The binder covers a largely hydrophobic surface of a metallophosphoesterase from Planctomycetes bacterium ADurb.Bin412, made of several beta strands and the loops around them. The 65-residue starting minibinder pairs its first strand with a target strand, runs a loop across the neighbouring surface and rests its first helix alongside. All structures and binding outcomes here are computed, not measured.

Target sequence: MPIPTDNPFHAVEAVLQKIPADVKIIVVDMHAEVTSEKVAMGWFLDGRVSVVFGTHTHVATADETILPKGTAYITDLGMTGPHESVLGRSIDKVLKSLTTQMPYAYSIATGDIRLNGILITVDSVTGKASRIERICVKGTASASAGYDESDGKPSENHSYLY

Starting binder: MIKGIIFHPDRESPVRLTLEQLLELVRLAAKEYLPGATVSIEGEYVVIRHDGDVQRFHPDRPLAN

Predicted complex (target, then binder):
Amino acid sequence: MPIPTDNPFHAVEAVLQKIPADVKIIVVDMHAEVTSEKVAMGWFLDGRVSVVFGTHTHVATADETILPKGTAYITDLGMTGPHESVLGRSIDKVLKSLTTQMPYAYSIATGDIRLNGILITVDSVTGKASRIERICVKGTASASAGYDESDGKPSENHSYLY
Amino acid sequence: MIKGIIFHPDRESPVRLTLEQLLELVRLAAKEYLPGATVSIEGEYVVIRHDGDVQRFHPDRPLAN
């Protein structure tokens, strides 16, 4: 029976097998809605990569940690973009759509631009992480307006090295 | 030991940042969390250089090779 290509654990395994052995710092982006899959991926990769972080929900989690075998993990980095918003979209359009249950064109919010992420300390010889810290900075520039309908697909992570 | 900043403009997010907006955010982050780092635009990327290490960020792509 063929191995399903949409299994995120098989997909990440295939990518890891292609990474040259002398590459020690490996960073994995787990773009997924389901929290248990993100946490499971962290444990699956513990000791095998430097960092596993999640994306997709746009809401940063307070669960950053260094796993026992030296992998830094956080369930979701959060959104870098306009925070005066509903997950990046203009508040009024989202509220109007949700409260009336009618289809409205959405627009991109522009206020309260922030960078959410993590600061990682990694040993370049071993590839093991020793520290993870959540970071947040607030900018002054407005986000560019844009329209993007690619929502909601679960995705495998991009390796830093690809 | 190497220190690095990780953040991700989610490709499935409707949010799009210009290179200049990304540069501002990255400069602020580096100033606070990576003292001594330099931040510049190189091509389509915002680039952090810190202690001989390089990180590259693109507003539309999650990671660069």

Each trial edits the binder and is compared with the reference, the best design up to that point.

## Trial 1: I2L

Consider I2L, which is predicted to leave binding about the same. In the binder's first strand, leucine keeps isoleucine's backbone hydrogen bond to target V122 and its contact with target S124. Backbone pairing can accommodate either side chain, which probably explains the tolerance. The starting design remains the reference.

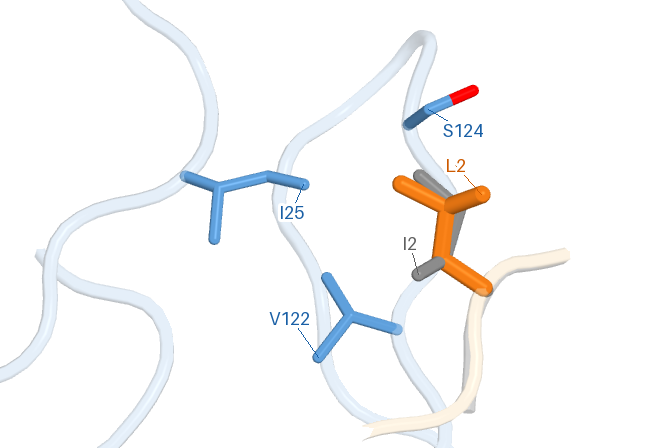
Binder edit I2L near target I25, V122 and S124, with the old side chain gray, the new one orange and target residues blue. Dashes in these pictures mark polar contacts in a single prediction; some don't hold up in repeat predictions, and the text doesn't count them.

## Trial 2: P14K

Given P14K, the variant is expected to roughly equal the reference in binding. The loop proline rests against target I108, whereas lysine only grazes target Y106 and I108. The proline's contact seems to be worth little, and the edit is not kept.

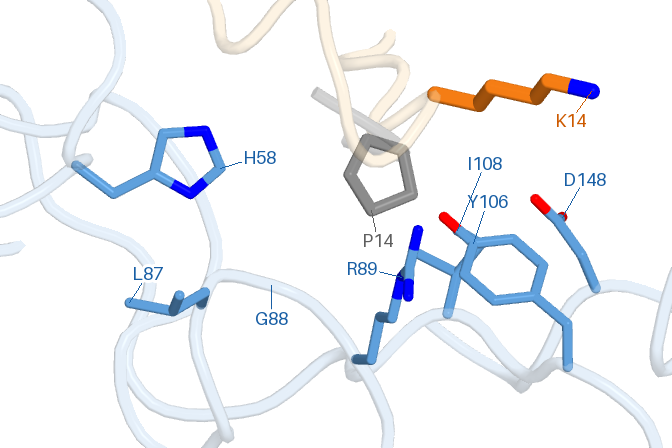
Binder edit P14K with target R89, Y106 and I108.

## Trial 3: I2R+V15Y

According to the structural model, I2R+V15Y increases binding. R2 preserves the contacts with target V122 and S124 and also reaches target I25. In the binder's loop, V15 touches only target P82, while the larger tyrosine spreads over G81, P82 and I108. An aromatic ring suits such a nonpolar patch, though the gain cannot be assigned to either edit alone. Both enter the reference.

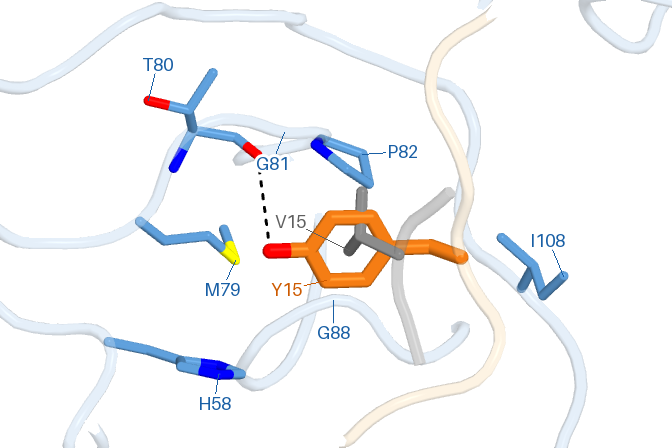
Binder edit V15Y with target G81, P82 and I108.

## Trial 4: G4R

If G4R is made, the binder is predicted to bind better. This strand position keeps its backbone hydrogen bond to target I120 and now lays a side chain against that residue, although binder K3 loses touch with target T121. Arginine's aliphatic stem may supply useful packing, and replacing flexible glycine may steady the strand. The edit is carried forward.

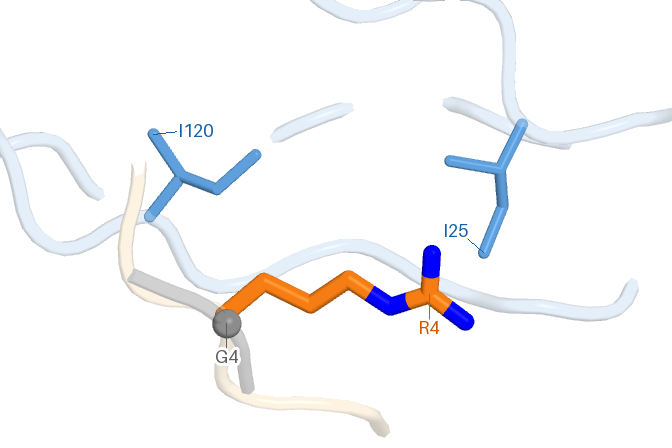
Binder edit G4R beside target I25 and I120.

## Trial 5: P9L+D10Y+T38K

Consider P9L+D10Y+T38K, which improves predicted binding. L9 meets target T80, where proline makes no lasting contact. Y10 gives up aspartate's hydrogen bond to target H58 but still touches H58 and M79, extends to P82, G88 and I108, and forms a backbone hydrogen bond with T80. Position 38, in the binder's second strand, stays off the target.

Nearby, binder H8 also bonds to the backbone of target T80, and binder E12 trades a hydrogen bond with target H31 for a salt bridge with R89. Along the strand, binder K3 regains target T121, while binder R4 and I6 lose side-chain contact with target I120 and V51, respectively. A better seated loop is a plausible cause of the gain, but no edit is isolated. All three join the reference.

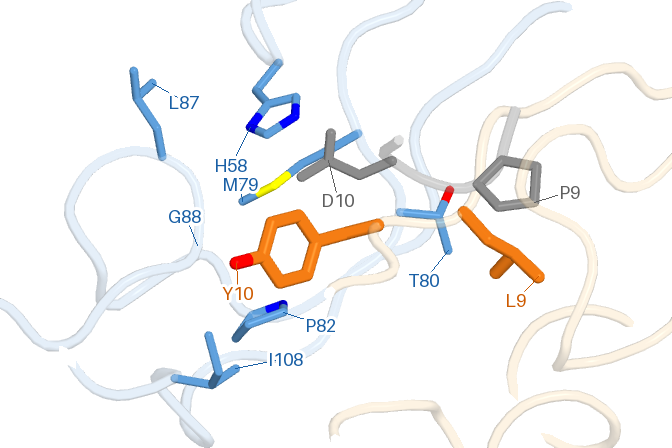
Binder edits D10Y and P9L with target H58, M79, T80, P82 and I108.

## Trial 6: P14D

Given P14D, the variant is expected to surpass the reference in binding. In this version of the loop, neither proline nor aspartate contacts the target consistently, and binder E12 loses its hydrogen bond and packing with target Y106. The contacts do not explain the gain. P14D is carried forward.

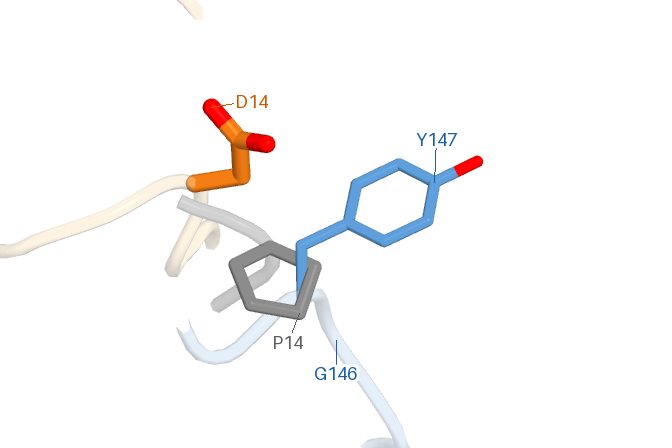
Binder edit P14D with target G146 and Y147.

## Trial 7: L25A

According to the structural model, L25A decreases binding. From the binder's first helix, leucine lies against target I113, R114 and L115, while alanine reaches only L115. Binder E24 also loses its contact with target G139 and its hydrogen bonds to T140. The leucine appears both to fill a hydrophobic patch and to position the helix. The reference stands.

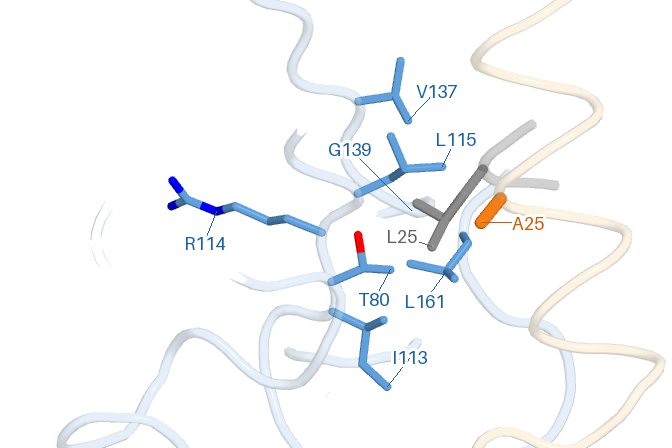
Binder edit L25A with target I113, R114 and L115.

## Trial 8: I6T+V26D

If I6T+V26D is made, the binder is predicted to bind far worse. Binder I6 sits among target F53, I118 and I120 and pairs with the backbone of I118. In the variant the strand slips out of register: binder T6 pairs with target V122, R4 with S124 and H8 with I120, and binder M1 loses its contacts. In the helix, D26 brushes target L115, where valine has no regular contact.

Small, polar threonine may fail to anchor the strand, or the new charge may disturb the helix; the trial cannot separate these causes. Neither edit is kept.

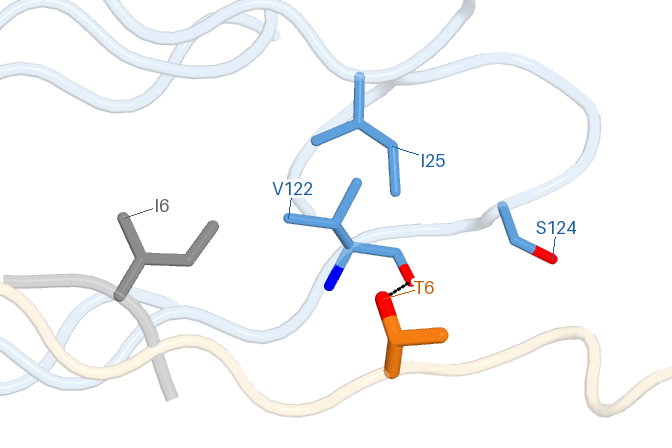
Binder edit I6T near target I25, V122 and S124, with the old binder overlaid on the new pose.

## Trial 9: L9Q+T18A+E24L

Consider L9Q+T18A+E24L, which is predicted to weaken binding. Q9 only skims target T80, which leucine rests against, and loop position 18 stays off the target. In the helix, L24 touches target G139 and A141 but loses glutamate's hydrogen bonds to the backbone and side chain of T140. Binder Y33 also loses its bond to the backbone of target C136. Lost polar contacts and looser loop packing could both contribute. The reference is unchanged.

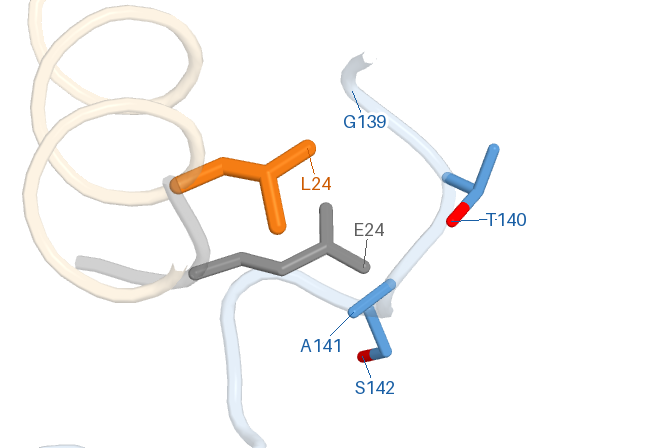
Binder edit E24L with target G139, T140, A141 and S142.

## Trial 10: L63V

Given L63V, the variant is expected to bind about as well as the reference. Near the binder's C terminus, leucine touches target D29 and F53, and the shorter valine retains only F53. The contact with D29 seems dispensable. The edit is not adopted.

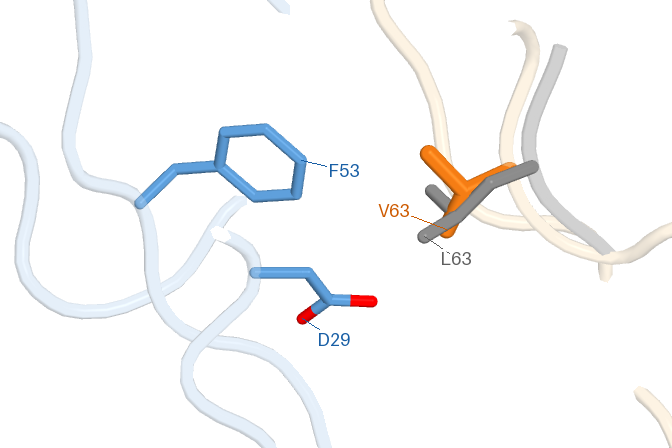
Binder edit L63V beside target D29 and F53.

## Trial 11: L63I

According to the structural model, L63I leaves binding essentially unaffected. Isoleucine reaches both target D29 and F53, as leucine does. Together with the valine result, this suggests that the exact shape of the aliphatic side chain matters little here. The reference keeps L63.

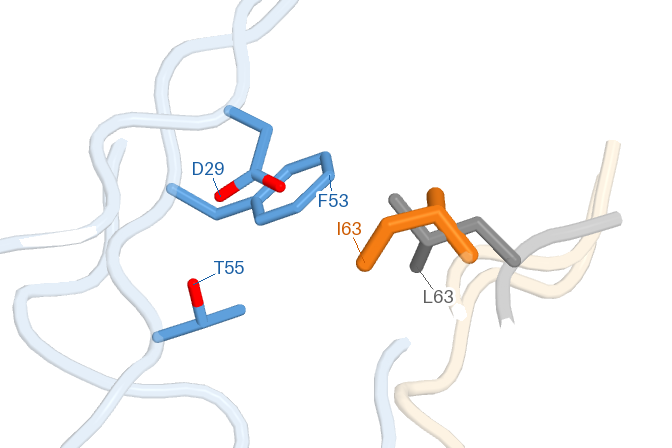
Binder edit L63I with target D29, F53 and T55.

## Trial 12: E12S

If E12S is made, the binder is predicted to bind worse. The loop glutamate forms a salt bridge with target R89 and lies against I108. Short, uncharged serine loses the bridge and makes only faint contact with I108, so both charge and reach probably count. E12 stays.

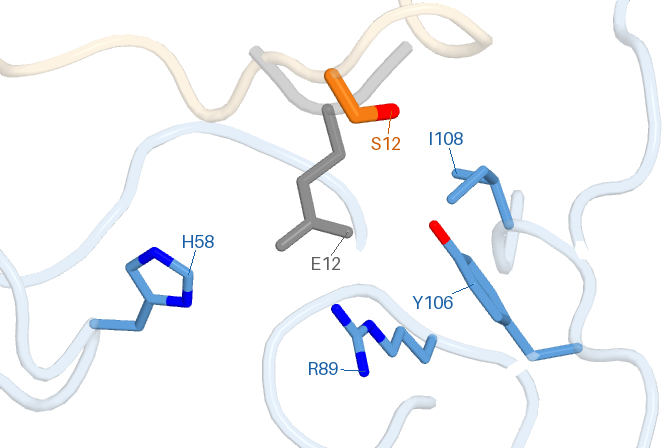
Binder edit E12S with target R89, Y106 and I108.

## Trial 13: A29R

Consider A29R, which makes predicted binding far worse. The helix alanine sits against target V137. With arginine, the binder cannot be placed reliably, so there are no new contacts to interpret. A long, charged side chain probably does not fit where the helix approaches this hydrophobic strand. The edit is dropped.

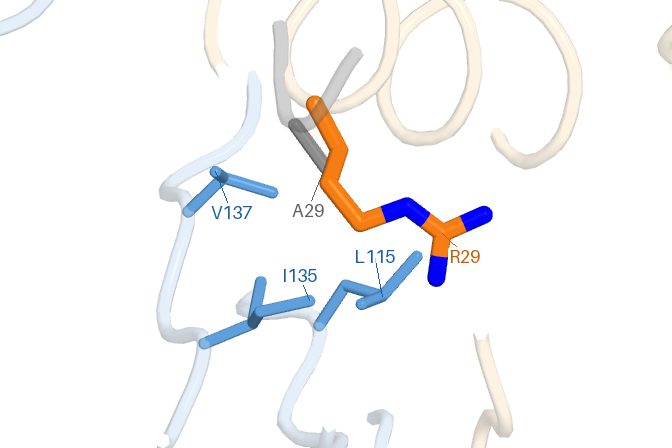
Binder edit A29R with target L115, I135 and V137.

## Trial 14: K3S

Given K3S, the variant is expected to roughly match the reference in binding. Serine replaces lysine's packing against target T121 with a hydrogen bond to it. Binder Y33 gains contact with target L119 and loses E133 and its bond to the C136 backbone. These exchanges appear to balance, and the reference keeps K3.

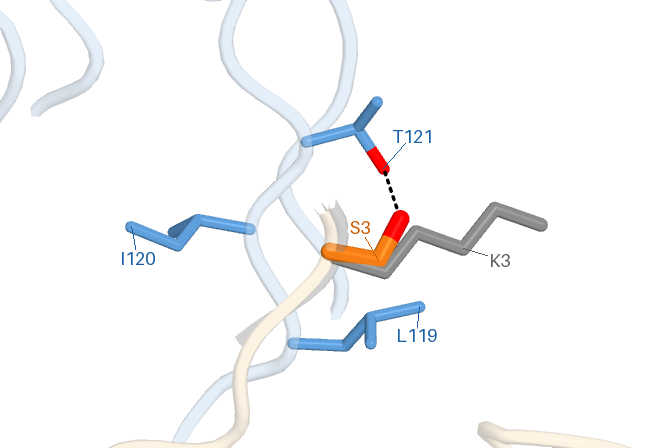
Binder edit K3S with target L119, I120 and T121.

## Trial 15: R2L+E12S

According to the structural model, R2L+E12S decreases binding. L2 keeps arginine's contacts with target V122 and S124. S12 loses the salt bridge to target R89 and has no persistent contact, while binder Y10 comes away from target P82 and I108. Since E12S alone also lowers predicted binding, and leucine is tolerated at position 2 in trial 1, E12S is the likelier cause. Neither edit is kept.

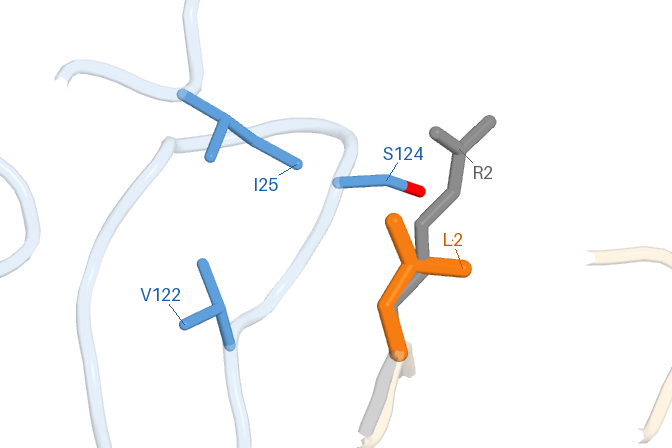
Binder edit R2L near target I25, V122 and S124.

## Trial 16: I6Y+L9F

If I6Y+L9F is made, the binder is predicted to bind worse. Y6 keeps isoleucine's contacts with target F53, I118 and I120, including the backbone bond, and adds V27. F9 touches target T80 as leucine does, and binder K3 loses target T121. The contacts offer no clear explanation, although either ring may be too bulky for its site. The reference stands.

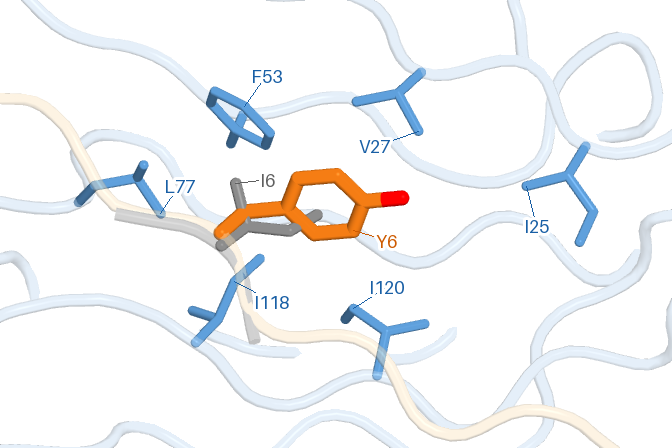
Binder edit I6Y with target V27, F53, I118 and I120.

## The final design

The best design is the one from trial 6, carrying I2R+G4R+P9L+D10Y+P14D+V15Y+T38K. It is predicted to bind far better than the start, and its interface is modelled with confidence.

Final binder: MRKRIIFHLYRESDYRLTLEQLLELVRLAAKEYLPGAKVSIEGEYVVIRHDGDVQRFHPDRPLAN

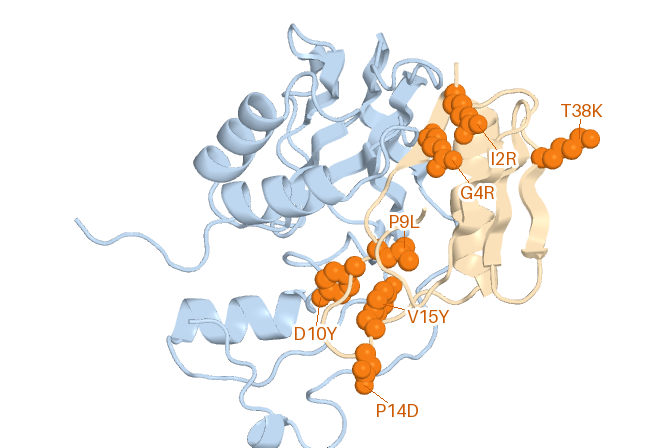
The final complex, with the target pale blue, the binder pale orange and side chains that differ from the start shown as orange spheres.

## What this target wants

The predictions favor a binder strand whose positions 2, 4 and 6 pair with the backbone of target V122, I120 and I118. Arginine is preferred to glycine at binder position 4, while positions 2 and 3 tolerate some variety. Isoleucine is the safest choice at position 6, beside target F53, although threonine and tyrosine are tested only alongside other edits.

In the binder's loop, the predictions favor glutamate at 12 for target R89, and aspartate over proline at 14 for reasons that remain unclear. Leucine at 9 against target T80, and tyrosines at 10 and 15 over target P82 and I108, are supported only as parts of combined edits.

In the binder's helix, the favored pattern is a large hydrophobic residue at 25 against target I113 and L115, a small one at 29 against V137, and probably glutamate at 24 to hydrogen bond with T140. Binder position 63 accepts leucine, isoleucine or valine beside target F53. The changes to avoid are shortening binder L25, removing the E12 salt bridge and, above all, putting a bulky charged residue at 29 or combining a polar residue at 6 with an acidic one at 26.